# Designing a minibinder against an Lrp/AsnC family regulator

The target is an Lrp/AsnC family transcriptional regulator from Gluconacetobacter.

Target sequence: MKQFDIDEIDKRILRVLSIDGRISITDLARHAATSTATCFRRVQRLTEDGIITGFRADVAPTAVGRSAVIVMGVCLDRLNKLAFAEFEAAIRDHPLVVSCYLVSGEFDYLVTIRASSIDEFNAIYGDWLVSLPGIRMTRTFFSMKEVVQRTYLHF

Starting binder sequence: HEKVELLEEEEIKDGDIHVNVRIYKKGDYYEAVAASKNKGLPMEMYLAADTEEEAKENGKKAAKFIADFYKKQ

Modelled complex:
């Protein structure tokens, strides 16, 4: 596995971009304490190396009818390795899944998805979940309040 | 400090599928909990509501989702 080698200039660039992805290269270079030419090359290299994975707008979930976060704990039959692979593939392909973590403890996976109501959850996820072999247990929590919804990393 | 009060508990039956629905008052909000088993396949759903009537409606919808899931297994 290739280990990324980022220096303090790279870190400053990444910190600023993580908060303001539309910042001008001139302003970014100033914040990173480097020249515009160096800053441009660094952003290009960071992107080519896969350290910057993309630029995207932050969208208010309520504006697009996805106001609630739903957390789902899922247990699969651990004796069926194909079920784990099939579940993970299906999760990767579902555009409304926000995150999915393989964990230890009571659940095998913690899945975060968005919907605006139980009716929408049923319409979107009911048939999909049934199609997955090996589900042994689920526990689903509709969020009451998003206390923090941070989209950037602090480093 | 807040207390959890069970307001209603009902078993919703859909053929061989039984879904337990409990409605709680938790301080200044309400909660519906729908839970079922199908040959050792437990499903639980937890939904908050601002009113008791909304909680009851959420519970019924969650029970329908669970029952429909088991019918399609």
């Amino acid at each position: 596995m290739k280990q990324f080698d980022i220096d303090e200039i790279d870190k400053r660039i990444l910190r600023v971009l993580s908060i303001d992805g539309r910042i001008s290269i001139t302003d970014l270079a100033r914040h990173a304490a480097t020249s515009t030419a160096t800053c441009f090359r660094r952003v290009q290299r960071l992107t080519e190396d896969g350290i910057i994975t993309g630029f995207r707008a932050d969208v208010a979930p309520t504006a697009v009818g996805r106001s609630a976060v739903i957390v789902m704990g899922v247990c699969l039959d651990r004796l069926n390795k194909l079920a784990f692979a099939e579940f993970e593939a299906a999760i990767r392909d579902h555009p409304l899944v926000v995150s999915c973590y393989l964990v230890s403890g009571e659940f095998d996976y913690l899945v975060t998805i968005r919907a605006s109501s139980i009716d929408e959850f049923n319409a979107i996820y009911g048939d999909w979940l049934v199609s997955l072999p090996g589900i042994r247990m689920t526990r689903t929590f509709f969020s009451m309040k998003e206390v923090v919804q941070r989209t950037y990393l602090h480093f | 400090h807040e207390k959890v009060e069970l307001l209603e508990e009902e078993e919703i039956k859909d053929g061989d599928i039984h879904v337990n629905v409990r409605i709680y008052k938790k301080g200044d909000y309400y909660e519906a909990v729908a839970a079922s088993k199908n040959k050792g396949l437990p499903m639980e759903m937890y939904l908050a509501a601002d009113t008791e009537e909304e909680a009851k409606e959420n519970g019924k919808k969650a029970a329908k989702f669970i029952a429909d899931f088991y019918k399609k297994q």

All structures and binding outcomes described here are computed predictions, not measurements.

1. What does Y29F+E44V+F65Y do to the starting design, our first parent? The binder's Y29 touches target M144, and its helix residue F65 rests against target F121, N122 and G126. Binder E44 pairs its backbone with target T138 and T140 and forms a salt bridge to R139. The variant ranks far worse and cannot be placed reliably on the target. Losing the salt bridge or burying a hydroxyl at 65 could be responsible, but the effects cannot be separated.

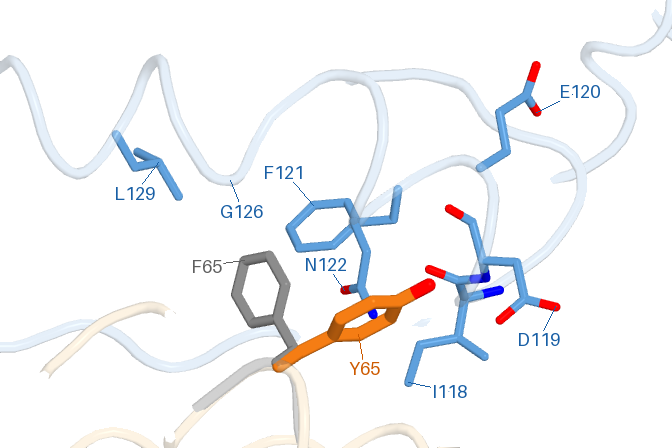
F65Y laid onto the parent's pose, with the old side chain gray, the new one orange, and target I118, D119, E120, F121, N122, G126 and L129 blue. In every panel, a dashed line is a polar contact in that particular model; the text follows the consensus of the predictions, so the two can differ.

2. How does L41I fare? This leucine sits in the binder's fourth strand, against target R136. Predicted affinity increases, and the variant becomes the parent. Isoleucine reaches target I135 as well as R136, and its branched shape, well suited to strands, may also steady the local backbone.

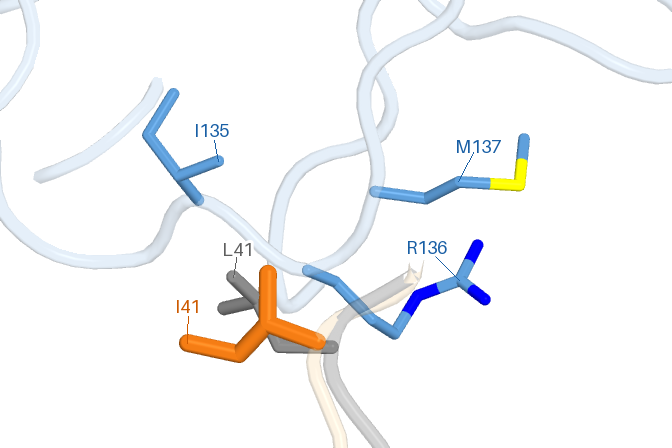
L41I beside target I135, R136 and M137.

3. What happens with L47Y, farther along that strand? The leucine lies against target I118 and F142. The variant is expected to be a far weaker binder, so L47 stays. No dependable bound arrangement emerges, perhaps because tyrosine is too bulky or too polar for this hydrophobic spot.

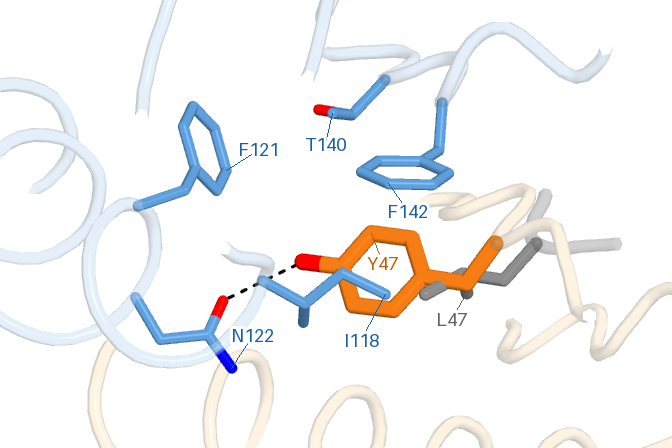
L47Y among target I118, F121, N122, T140 and F142.

4. And A48P, next door? The binder's alanine touches target M144. This variant ranks better, and the proline is carried forward. It keeps the M144 contact and adds target F142, so the ring may offer a little more nonpolar surface at this end of the strand.

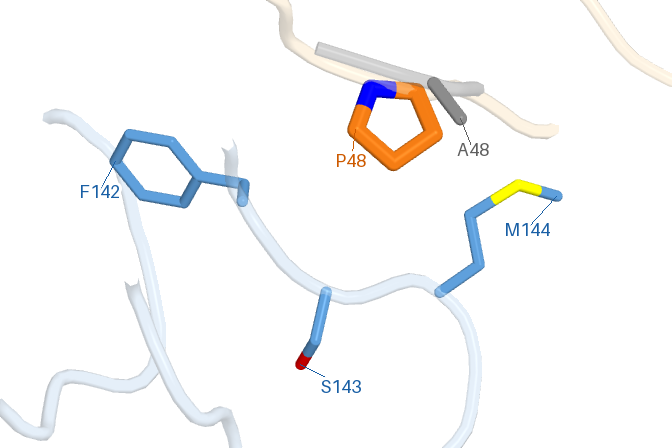
A48P with target F142, S143 and M144.

5. What comes of E44H+F65Q+F69M? Binder E44 makes backbone bonds to target T138 and T140 and the salt bridge to R139. On the binder's helix, F65 covers target F121, N122, G126 and L129, while F69 meets target L129 and V130. Predicted affinity decreases sharply, and the parent stands. The variant's position on the target is uncertain. Stripping aromatic rings from a largely hydrophobic patch is a plausible cause, as is losing the charge pair.

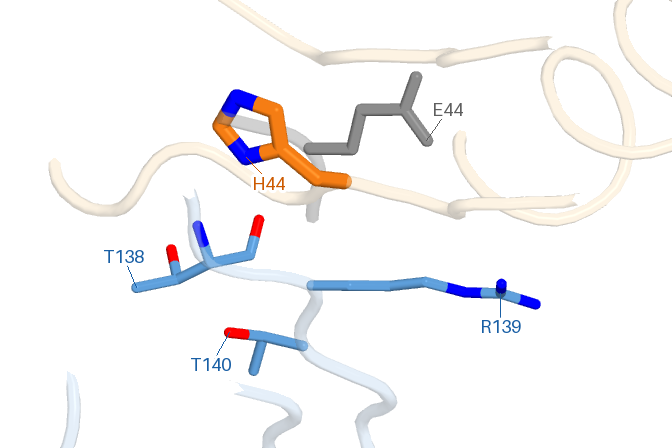
E44H opposite target T138, R139 and T140.

6. Does D50E make a difference? This aspartate lies in a binder loop, with no consistent contact with the target. The ranking is essentially unchanged, and D50 stays. Glutamate keeps the charge and finds no lasting partner despite its extra length.

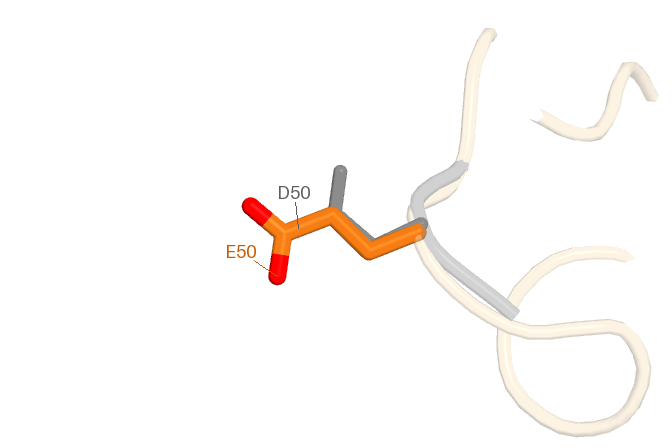
D50E, with no target residue near enough to show.

7. What about Y29W+P42A+N58F? On the binder's third strand, Y29 touches target M144. On the fourth, P42 meets target M137 and makes a backbone bond to T138, while N58 on the helix grazes target I118. The variant is expected to be a stronger binder, and all three substitutions enter the parent. W29 still meets M144, F58 settles against I118, and A42 adds a backbone hydrogen bond to target R136. Alanine has the amide hydrogen that proline lacks, which may extend the strand pairing, though this variant alone cannot assign the credit.

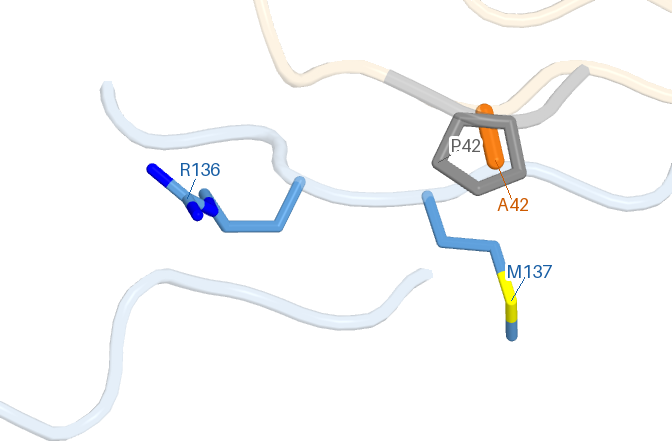
P42A alongside target R136 and M137.

8. How does the parent respond to A42K+M45H+K72Y? Binder A42 bonds to the backbone of target R136 and T138 and touches M137, and binder M45 nestles against target F121 and F142. On the helix, K72 forms a salt bridge to target D127 and touches V130. The variant ranks far worse and is dropped. K42 preserves alanine's contacts, but H45 trades both phenylalanines for target T140, and Y72 loses the salt bridge. Binder K61 also parts from target I118, and F65 from target F121 and L129. One possibility is that a polar residue at 45 unsettles the surrounding hydrophobic cluster.

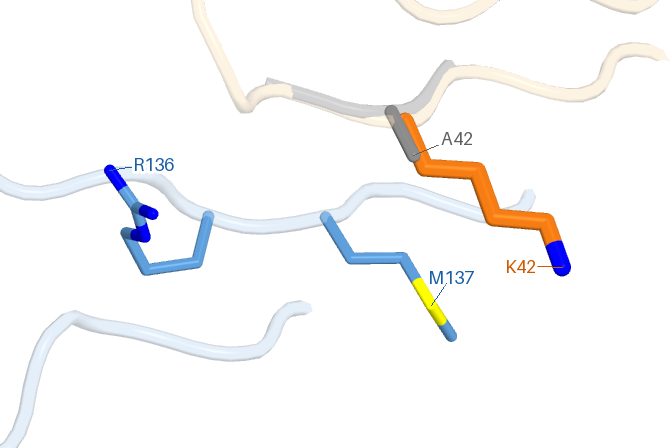
A42K alongside target R136 and M137.

9. Where does W29K+G40Q+Y46F land? Binder W29 touches target M144, loop residue G40 skims target R136, and Y46 lies against target F141 while bonding to the backbone of T140 and F142. Predicted affinity decreases, so the parent is kept. The contacts do not explain why: K29 still meets M144, Q40 brushes target I135 and R136, and F46 retains tyrosine's contacts and adds target R139.

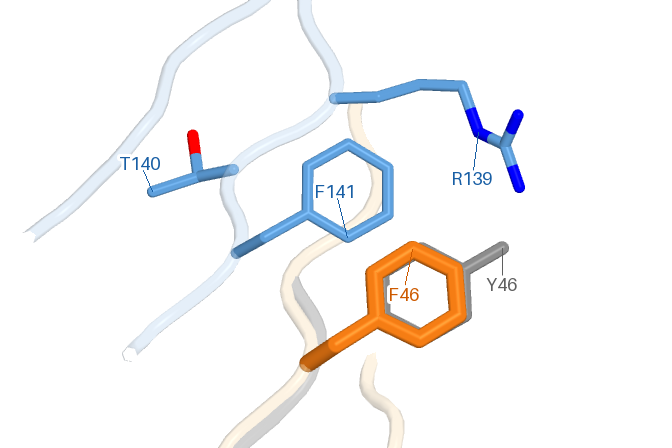
Y46F with target R139, T140 and F141.

10. What does L47V do where the binder's leucine meets target I118 and F142? It ranks about level with the parent and is not adopted. Valine keeps both contacts, and binder F65 picks up target Y125. Set beside the tyrosine result, this suggests that position 47 suits a modestly sized aliphatic side chain.

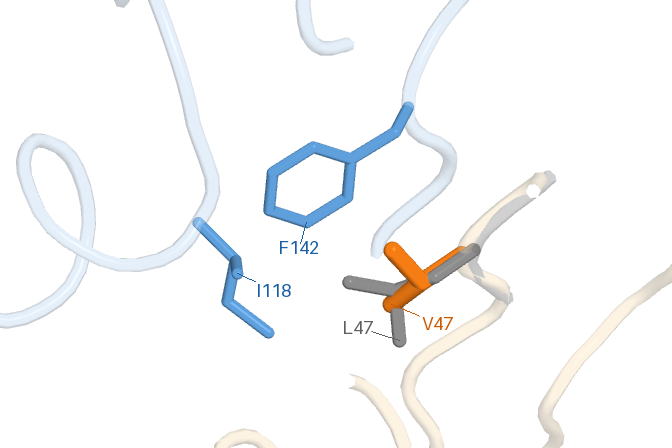
L47V against target I118 and F142.

11. Does E53D matter? The glutamate sits on the binder's helix without a regular partner on the target. Predicted affinity hardly moves, and the parent keeps E53. Aspartate carries the same charge and likewise stays out of the interface.

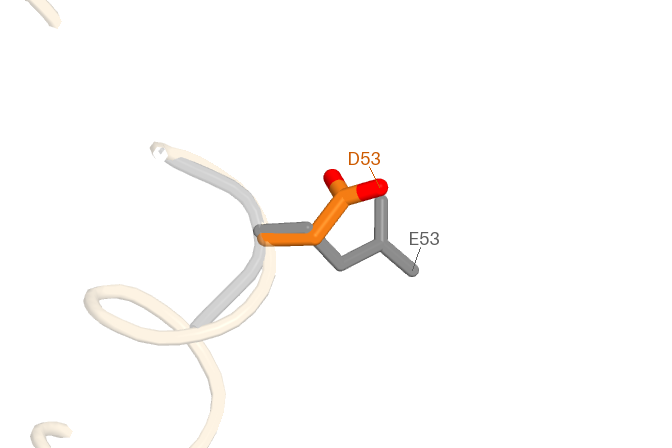
E53D, with no target residue close enough to draw.

12. What is the effect of K64A, at another helix position with no persistent target contact? The variant is expected to bind about as well as the parent, which stays in place. Alanine does not engage the target either, so the lysine's charge appears dispensable here.

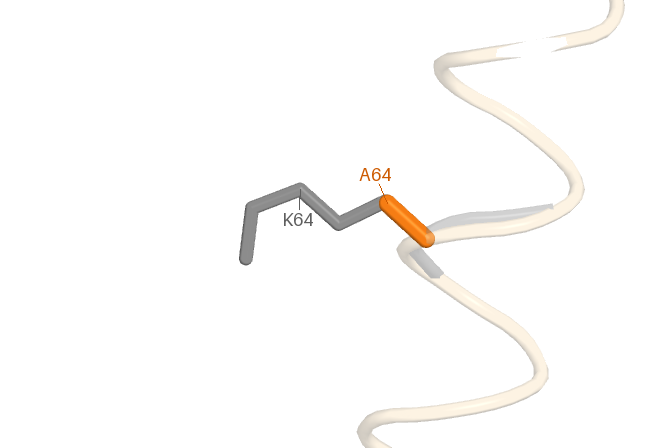
K64A, with no target residue within drawing range.

13. How does I41N compare? In the current parent, the isoleucine makes only light contact with target I135, R136 and M137. The variant ranks worse, and I41 is retained. Asparagine rests against R136, but neighboring binder A42 loses its contact with M137. Being polar and less inclined to form strands, asparagine may hold this segment in place less well.

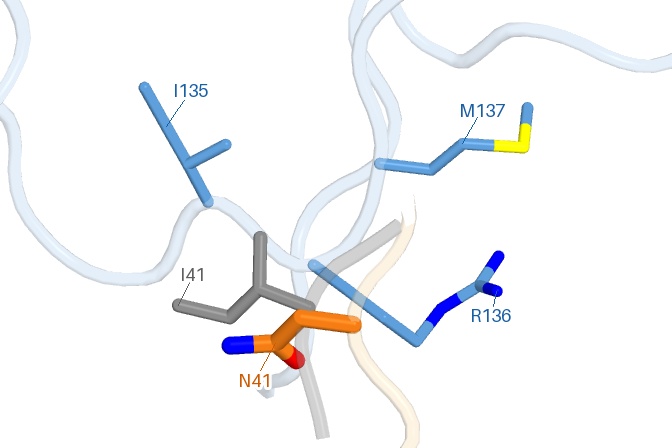
I41N beside target I135, R136 and M137.

14. What if W29Y+P48A+F58N restores three starting residues? Binder W29 touches target M144, P48 touches target F142 and M144, and F58 meets target I118. Predicted affinity stays about the same, and the parent is unchanged. Y29 and A48 both reach M144, although A48 gives up F142 and N58 only grazes I118. This variant is simply the starting design with L41I+P42A, which points to P42A as the main source of the gain in variant 7.

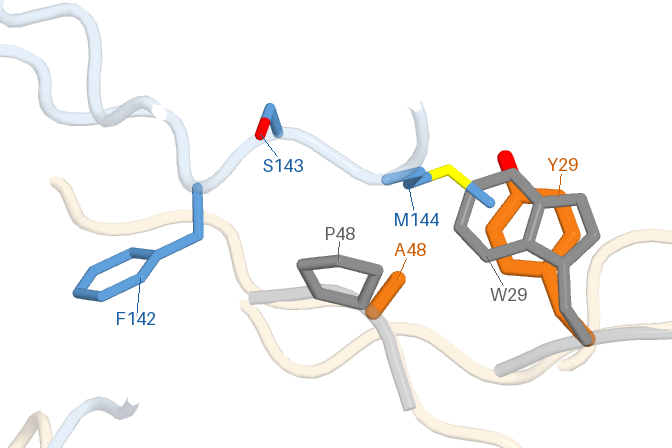
P48A and W29Y with target F142, S143 and M144.

15. What does P48A do alone, replacing the ring that lies against target F142 and M144? The variant ranks alongside the parent, which keeps its proline. Alanine holds only the M144 contact. Proline's earlier advantage is not evident in this background, perhaps because the strand is now better secured at position 42.

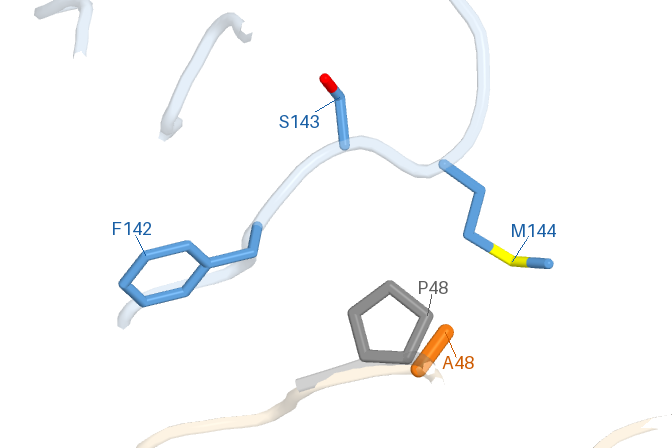
P48A with target F142, S143 and M144.

16. How does W29I play out, where the binder's tryptophan touches target M144? Expected binding is much the same, and W29 remains. Isoleucine reaches M144 too, suggesting that this contact does not require an aromatic ring.

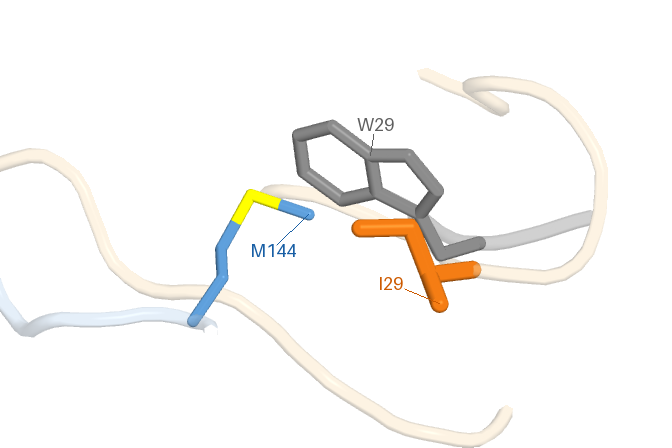
W29I next to target M144.

17. What follows from K72M? The binder's lysine forms a salt bridge to target D127 and leans on V130. There is no clear change in predicted affinity, so the parent stands. Methionine loses the bridge but keeps the V130 contact. Either the charge pair contributes little, or nonpolar contact makes up for it.

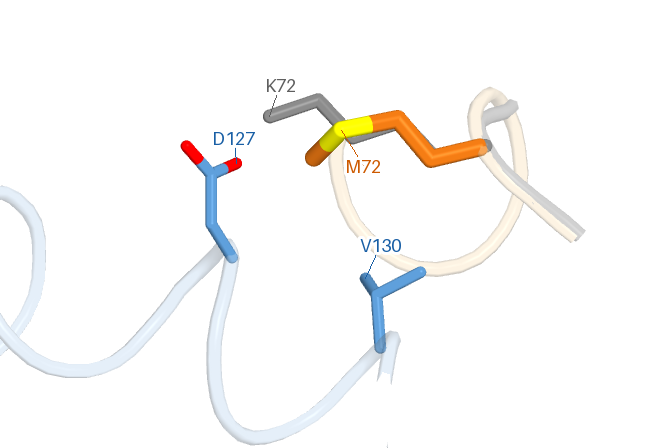
K72M near target D127 and V130.

The best design overall is variant 7, which carries Y29W+L41I+P42A+A48P+N58F. It ranks far better than the starting design, and its interface is predicted with confidence.

Final binder sequence: HEKVELLEEEEIKDGDIHVNVRIYKKGDWYEAVAASKNKGIAMEMYLPADTEEEAKEFGKKAAKFIADFYKKQ

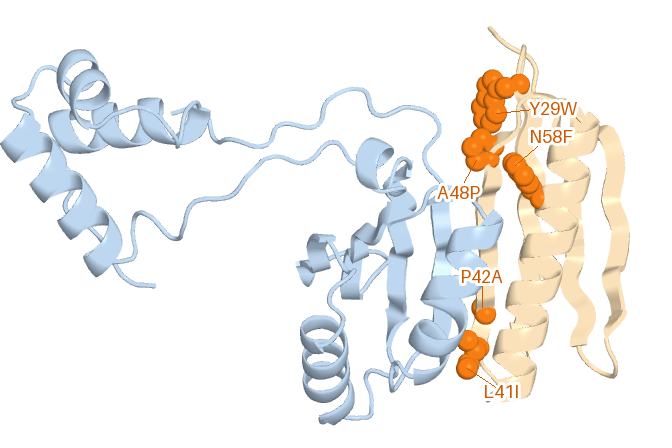
The final complex, with the target pale blue, the binder pale orange, and side chains that differ from the start shown as orange spheres.

For this target, the predictions favor a binder strand that pairs with the target's strand from R136 to F142, through backbone hydrogen bonds at binder positions 42, 44 and 46. Position 42 appears to want a free backbone amide, as alanine provides, and position 41 does better with isoleucine than with leucine or asparagine.

They also favor hydrophobic cover beside that pairing. Binder M45 and a leucine or valine at 47 together meet target I118, F121 and F142, while binder F65 and F69 lie along the target's helical surface from F121 to V130. Binder E44 and K61 supply salt bridges to target R139 and D119, though neither is tested alone. There is more freedom at binder positions 29, 48, 58 and 72, and the substitutions tried at 50, 53 and 64 make little difference.

The clearest thing to avoid is tyrosine at 47. Combinations that replace E44 and F65, or that include histidine at 45, also lower predicted affinity sharply, and W29K+G40Q+Y46F lowers it less severely, although no single substitution in those sets can take the blame.